Client: My target is the N-terminal MTTase domain of RimO, the ribosomal protein uS12 methylthiotransferase of Rhodopseudomonas palustris: PKISFVSLGCPKALVDSERIITRLRAEGYELARKHDGADLVIVNTCGFLDSAKQESLAAIGEAMATNGKVIVTGCMGAEPEQIEAAYPGVLSITGPQQYESVLEAVHRARP

The starting design is a 92-residue minibinder: SEANEALYEWMDWLDELSPEEYKVYEKTRKQFDKFALKETGKEVDELTNLEAFKVMMKFMEYLKEQGNLDGLKIFIQEHHNVFAFMIKMFNQ

The predicted pose of the binder on its target:
């Protein structure tokens, strides 16, 4: 299965993305830059600043429009209400503290 | 974005490691996870930006003090973009 991974612009989100991707690749998932043609999209959000929140929401929206099978994680996932209101079709929203929860969400979303 | 480009650059770097370097990478990553938990009481995925920056700096000092220069090199190579982003963030 092919996963498109988007990591937003704070340093901790990058560290978390590296670790999540390491686990996904160990389980046989292939990573791709483009949302089109991927089996699902993971957006690792950043909520450090208001501008980062808006960038994260925009990235989720782009993934929903392009692919439609979107898992959200990271800082904004801890308070999912804004994401749920804007994009109720998101497959899963997980908080920033749970690499295993992201992996479980990916397994549940497999085509 | 710059962060997303850094992530895929990291993937390329990881794929270019020799088998020997990859063993050092895996060992160092596991050592960092244990070190971070011991130093902060938190798993790595629970750390804030500032907490992560501080414990990564402490871990590099730990590797230096242990004489583990192969681990130190791999840790720096893996996270150089993370360090660059952290420096920019804290200078603003």
């Amino acid at each position: 299965p092919k996963i498109s991974f988007v990591s937003l612009g704070c340093p901790k989100a990058l560290v978390d993305s590296e670790r999540i991707i390491t686990r996904l690749r160990a389980e046989g998932y292939e990573l791709a830059r483009k949302h089109d043609g991927a089996d699902l999209v993971i957006v690792n959000t950043c909520g450090f600043l208001d501008s980062a929140k808006q960038e994260s929401l925009a990235a989720i929206g782009e993934a929903m429009a392009t692919n439609g099978k979107v898992i959200v994680t990271g800082c904004m996932g801890a308070e999912p209400e804004q994401i749920e209101a804007a994009y109720p079709g998101v497959l899963s929203i997980t908080g920033p503290q749970q690499y295993e929860s992201v992996l479980e969400a990916v397994h549940r979303a497999r085509p | 974005s710059e962060a997303n480009e850094a992530l895929y650059e990291w993937m390329d770097w990881l794929d270019e490691l020799s088998p020997e370097e990859y063993k050092v990478y895996e060992k160092t990553r596991k050592q960092f996870d244990k070190f971070a938990l011991k130093e902060t009481g938190k798993e790595v995925d629970e750390l804030t930006n500032l907490e992560a920056f501080k414990v990564m700096m402490k871990f590099m000092e730990y590797l230096k003090e242990q004489g583990n220069l192969d681990g130190l090199k791999i840790f720096i190579q893996e996270h150089h973009n993370v360090f660059a982003f952290m420096i920019k963030m804290f200078n603003q």

How does it sit?

Consultant: All structures and binding effects here are computed, not measured. The binder's first helix lies against target F5, I21 and L31, and its fourth covers target P11, L14 and V15. A binder loop meets target K12, while binder D15 and D33 form salt bridges with target R25 and R19. This design is our baseline until a variant outranks it.

Client: How does predicted affinity change with the binder mutations Y8->F, M11->Y and V44->P?

Consultant: It falls. No reliable pose emerges, so explanations are inferences. Phenylalanine lacks the hydroxyl that Y8 can offer the backbone of target F5 and A32. Tyrosine may crowd target I21 and L31, and proline may distort the loop.

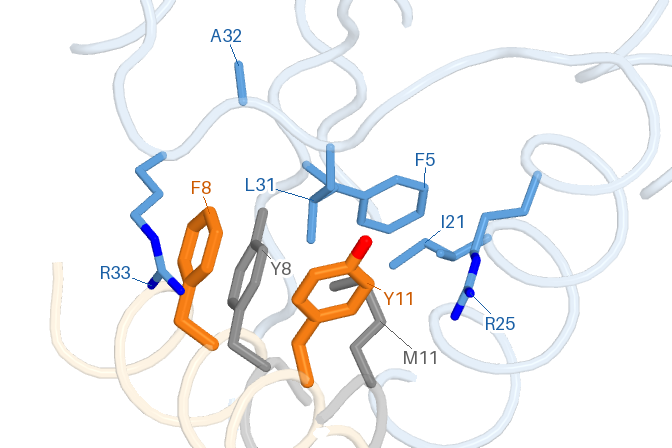
Y8->F and M11->Y near target F5, I21, L31 and A32, with old side chains gray, new ones orange and target residues blue. Only one of the repeated predictions is pictured each time, with dashes for its possible hydrogen bonds; a bond that most other predictions lack is treated as absent in the text.

Client: Do N4->T, D15->W and D45->L strengthen or weaken the modelled complex?

Consultant: They weaken it, leaving the pose uncertain. Tryptophan cannot keep D15's salt bridge with target R25, and leucine's side chain cannot replace D45's hydrogen bond to the backbone of target Y99. Either loss could contribute.

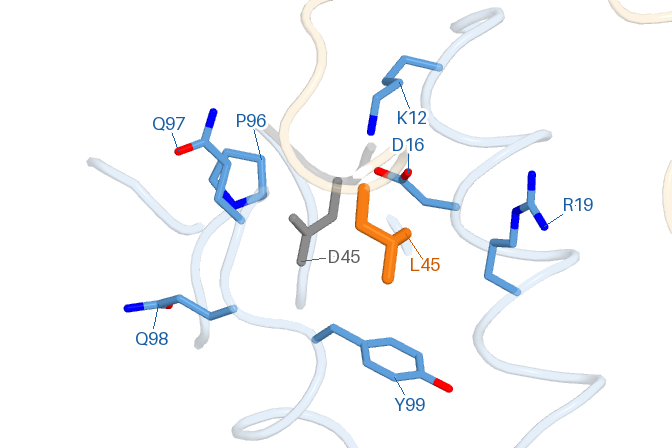
D45->L beside target K12, Q97 and Y99.

Client: True or false: the Y8->V, D45->Q, V82->L variant is predicted to bind less tightly than the baseline.

Consultant: True, less tightly. Its contacts are unresolved, but valine is probably too short to reach target A32 and R33 as Y8 does. The other mutations lengthen side chains already resting against the target.

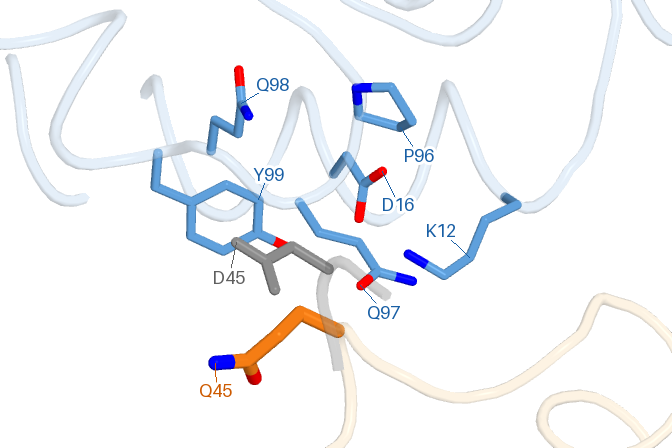
D45->Q with target K12, Q97 and Y99.

Client: True or false: R29->D, E46->H and M89->Q would favor predicted binding.

Consultant: False; they probably disfavor it. Binder R29 and E46 only graze the target, whereas M89 rests against target P11 and F48. Polar glutamine may suit that hydrophobic patch poorly, though no dependable pose confirms this.

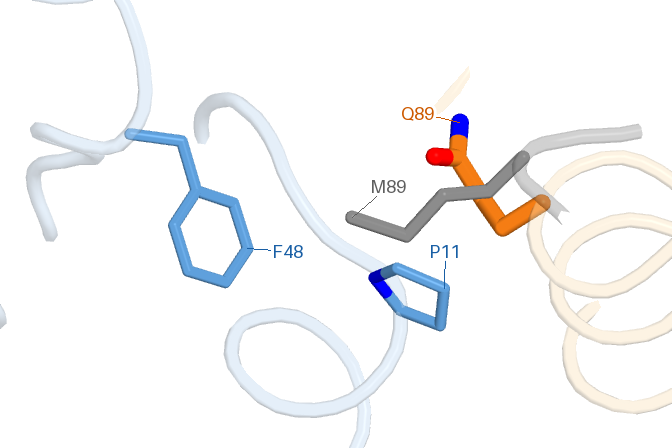
M89->Q beside target P11 and F48.

Client: Pick the word for predicted binding with N4->W, L47->Y and E78->H: stronger or weaker?

Consultant: Weaker, with no settled pose. Bulky tryptophan may not fit where N4 hydrogen-bonds to the backbone of target S7. Replacing E78 removes a like charge near target E18, but any benefit is hidden in this combination.

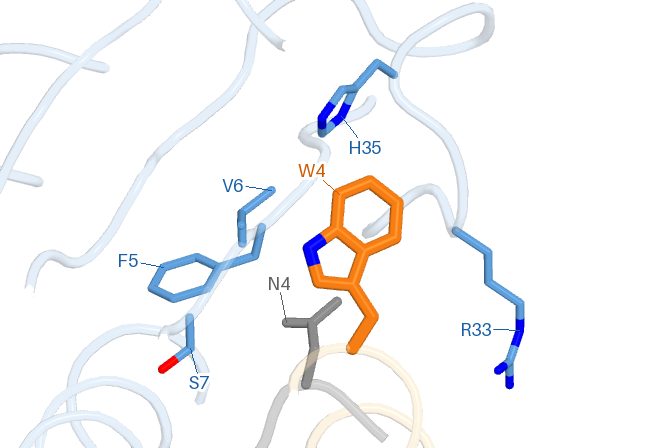
N4->W near target F5, V6 and S7.

Client: What happens to predicted affinity with N4->Q, Y8->V and W10->H?

Consultant: It probably falls. The new arrangement is unclear, but shrinking two aromatic residues plausibly costs packing: Y8's against target A32 and R33, and W10's against target E18 and I21.

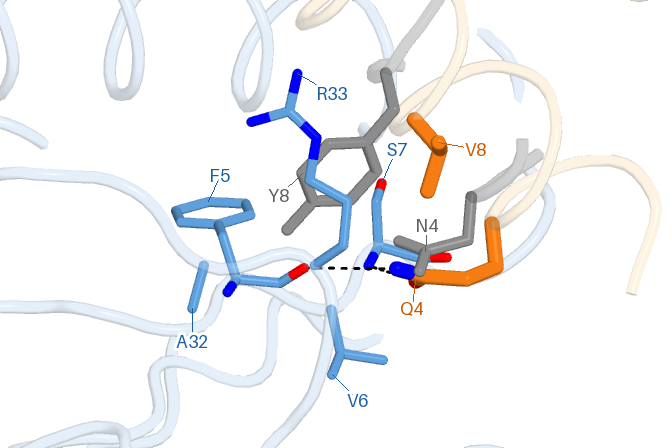
N4->Q and Y8->V with target F5, S7, A32 and R33.

Client: Does T48->E strengthen or weaken the modelled complex?

Consultant: It does neither. Both side chains merely brush target K12. The pose shifts, moving binder N4's hydrogen bond from the backbone of target S7 to that of R33, which also gains a salt bridge with binder D12. The baseline stays.

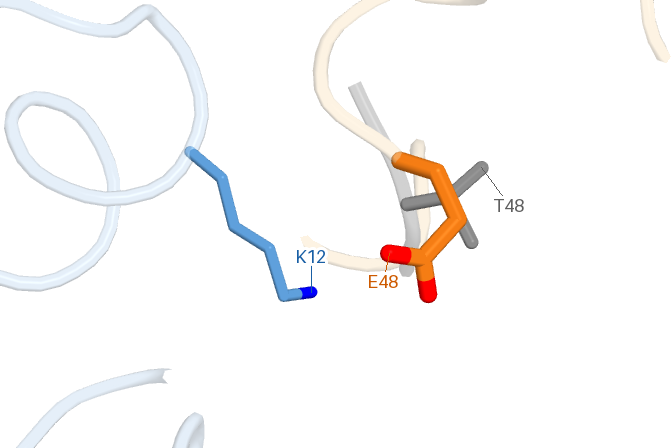
T48->E beside target K12.

Client: True or false: the F32->D variant is expected to bind less tightly.

Consultant: Probably true. F32 has only marginal contact with target R19, and the variant has no trustworthy pose, so contacts don't explain it. Aspartate may destabilize the binder's second helix.

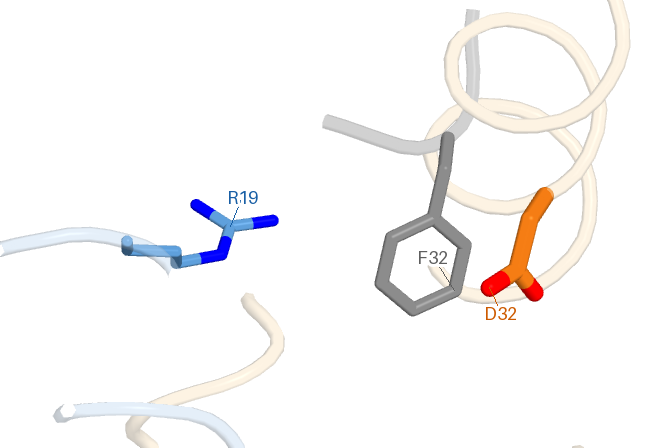
F32->D near target R19.

Client: True or false: M11->H, D15->E and V44->D would favor computed binding.

Consultant: False; it is about unchanged, and they aren't kept. H11 hydrogen-bonds to target R25, and E15 preserves the salt bridge there. D44 bonds with target R19 and Q97 but approaches negatively charged target D16, while binder D45 loses contacts. Gains and costs may cancel.

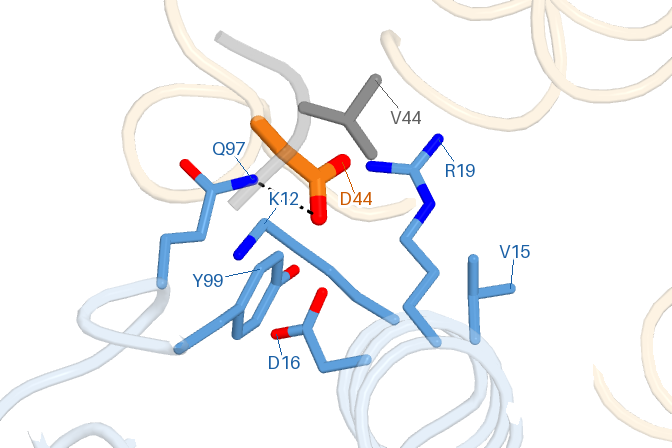
V44->D among target K12, D16, R19 and Q97.

Client: Stronger or weaker predicted binding for F32->W, E46->K and E78->N?

Consultant: Weaker. F32 and E46 scarcely meet the target, and the variant cannot be placed reliably, so the cause is unclear. One possibility is repulsion between the new lysine and target K12.

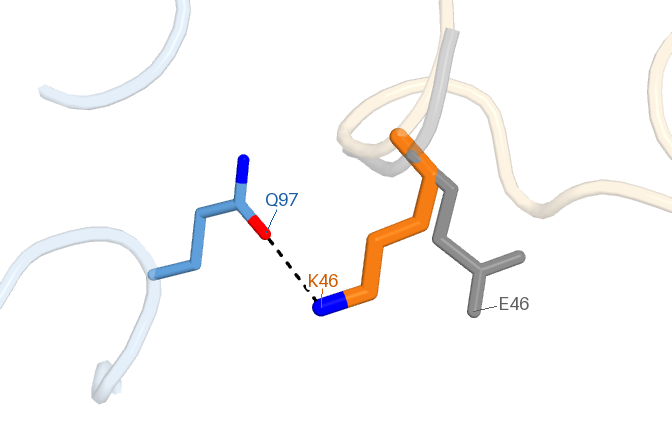
E46->K near target Q97, with the old binder laid onto the new pose.

Client: Describe the change in predicted affinity from W10->F, V82->L and M86->F.

Consultant: It falls, and the pose becomes doubtful. V82 fits against target L14 and V15, and M86 against target P11. Larger residues may crowd that surface despite being hydrophobic, although this round cannot separate them from the W10 mutation.

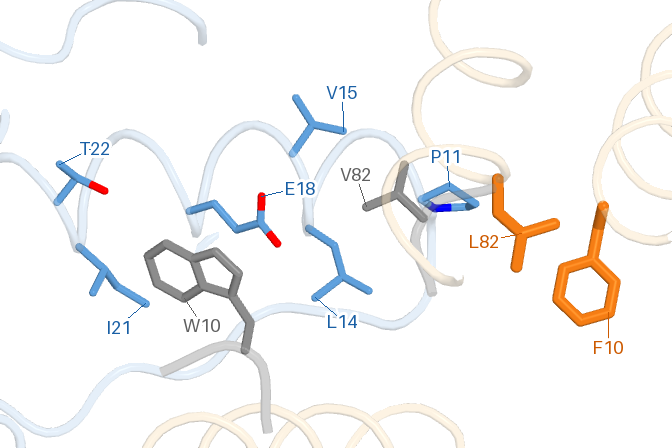
V82->L and W10->F with target L14, V15, E18 and I21.

Client: Do A3->S, N4->Q and E78->A strengthen or weaken the modelled complex?

Consultant: They strengthen it greatly, giving a new baseline. S3 hydrogen-bonds to the backbone of target S7. The longer Q4 reaches the backbone of both target F5 and S7 and lies against V6, suggesting a good match to this strand. A78 removes the like charge beside target E18. Elsewhere, binder D12 pairs with target R33, and binder L14 meets target R25. No single mutation can take the credit.

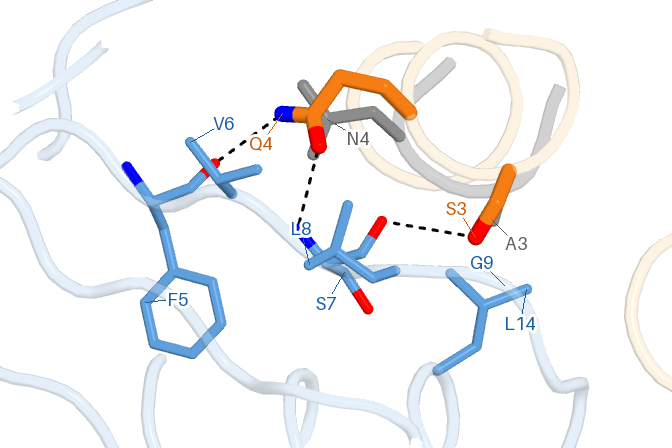
N4->Q and A3->S along target F5, V6, S7 and L8.

Client: True or false: adding R29->T makes predicted binding less tight.

Consultant: False; it becomes tighter, and T29 is carried forward. In the baseline R29 leans on target T22, whereas threonine contacts target R19. Binder D45 also gains hydrogen bonds to the backbone of target Q98 and Y99. A neutral residue may suit R19's surroundings better than another arginine. Aspartate also removed the positive charge without an evident benefit, but it came with two other mutations.

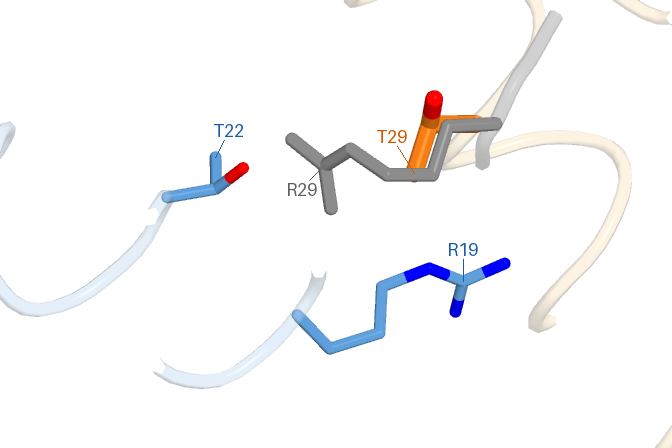
R29->T beside target R19 and T22.

Client: True or false: relative to this baseline, W10->K, M11->A and F85->I would favor predicted binding.

Consultant: False; they strongly disfavor it, and no credible pose remains. W10 covers target E18 and I21, M11 target L31 and R33, and F85 target P11 and L14. Trimming all three probably removes too much hydrophobic packing.

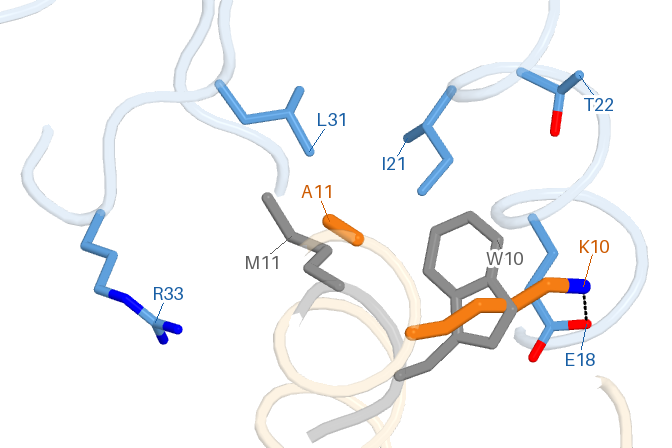
W10->K and M11->A near target E18, I21, L31 and R33.

Client: Which word fits predicted binding with W10->F, D45->S and I76->E: stronger or weaker?

Consultant: Neither; it is about equal, so the baseline stands. F10 keeps contact with target E18 but loses I21. S45 still lies against target Q97 and Y99, trading hydrogen bonds to the backbone of Q98 and Y99 for one from its own backbone to target K12. Position 76 has no lasting target contact either way.

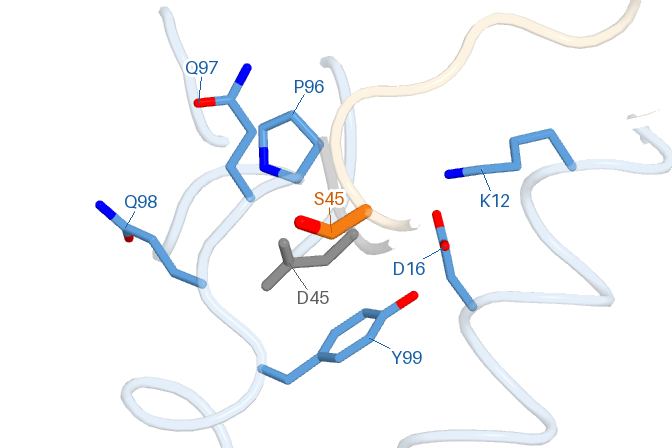
D45->S with target K12, Q97, Q98 and Y99.

Client: How does predicted affinity respond to binder L14->W?

Consultant: It holds steady, and leucine stays. Both side chains rest against target R25, and the larger ring finds no additional partner.

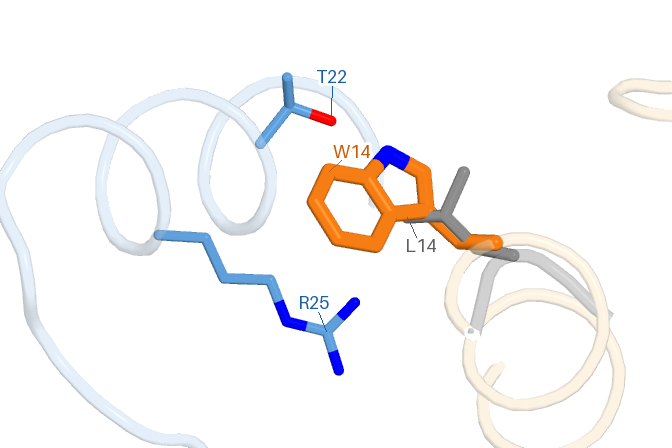
Binder L14->W beside target T22 and R25.

Client: Do W10->F, N49->E and A78->M strengthen or weaken the computed complex?

Consultant: They do neither and aren't kept. F10 again retains contact with target E18. E49 preserves the hydrogen bond to target K12's backbone and adds packing there, while M78, like alanine, hardly reaches target E18.

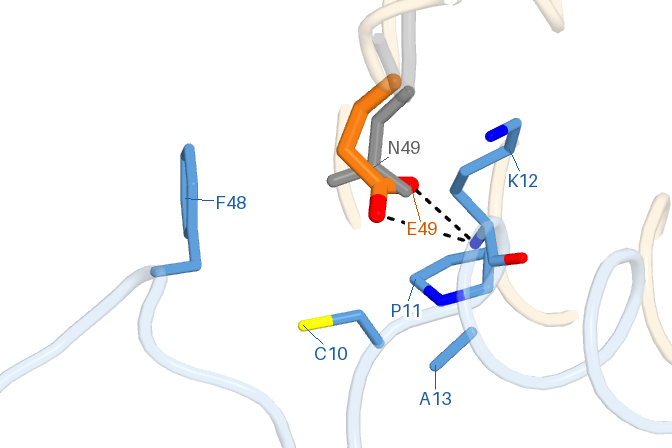
N49->E near target P11, K12 and F48.

Client: True or false: the E26->L, T29->L, E43->K variant is predicted to bind less tightly.

Consultant: False; it is predicted to bind more tightly and becomes the baseline. L29 keeps the contact with target R19, perhaps suiting arginine's hydrocarbon stem. L26 and K43 now skim target T22 and Q97, respectively. Binder Y25 settles against target T22, although binder H79 loses its hydrogen bond to target E18. A more hydrophobic second helix may help, but the mutations aren't tested separately.

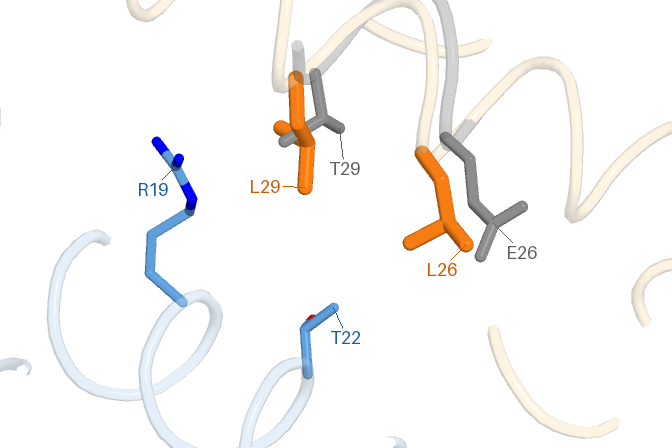
T29->L and E26->L with target R19 and T22.

Client: True or false: Y8->W, W10->Q and D45->Y would favor modelled binding.

Consultant: False; they disfavor it heavily. W8 still lies against target R33 but loses the hydrogen bond to its backbone. Q10 hydrogen-bonds to target E18, giving up packing there and on I21. Y45 loses the bonds to target Q98 and Y99, although its backbone bonds to target K12. Serine gave up those same bonds in a tolerated variant, so that loss alone is an unlikely explanation.

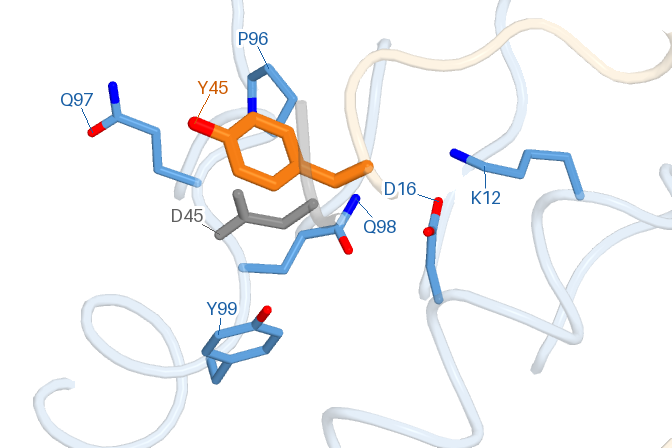
D45->Y among target K12, P96, Q97 and Y99.

Client: Which design ranks best overall?

Consultant: The one carrying A3->S, N4->Q, E26->L, R29->L, E43->K and E78->A, predicted to bind far better than the start: SESQEALYEWMDWLDELSPEEYKVYLKTLKQFDKFALKETGKKVDELTNLEAFKVMMKFMEYLKEQGNLDGLKIFIQAHHNVFAFMIKMFNQ

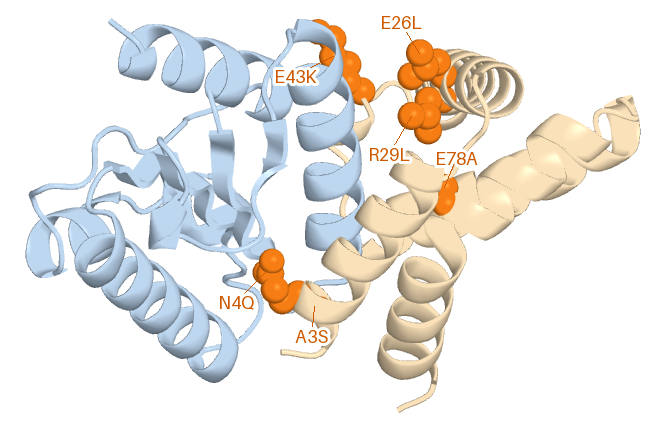
The final complex, with the target pale blue, the binder pale orange and side chains differing from the start as orange spheres.

Client: So what does this target want from a binder?

Consultant: On the first helix, the predictions favor small, polar S3 and hydrogen-bonding Q4 along the target's F5 to L8 strand. Next come hydrophobic L7 and M11 against target I21 and L31, tyrosine at 8 against target R33, and an aromatic residue at 10, where phenylalanine appears tolerated. Acidic binder residues at 12, 15 and 33 pair with target R33, R25 and R19.

They also favor a neutral residue at binder position 29 beside target R19, the only gain traced to a single mutation. The binder's loop should offer its backbone to target K12, with a compact polar residue at 45. Hydrophobic V82, F85, M86 and M89 on the binder cover the target's P11, L14, V15 and F48 patch, while alanine or methionine at 78 avoids a like charge beside target E18.

The cautions are less certain, since most come from combined mutations. The predictions argue against tryptophan at binder position 4, replacing Y8, polar residues at 10, aspartate at 32, proline at 44, and reshaping the fourth helix's hydrophobic face.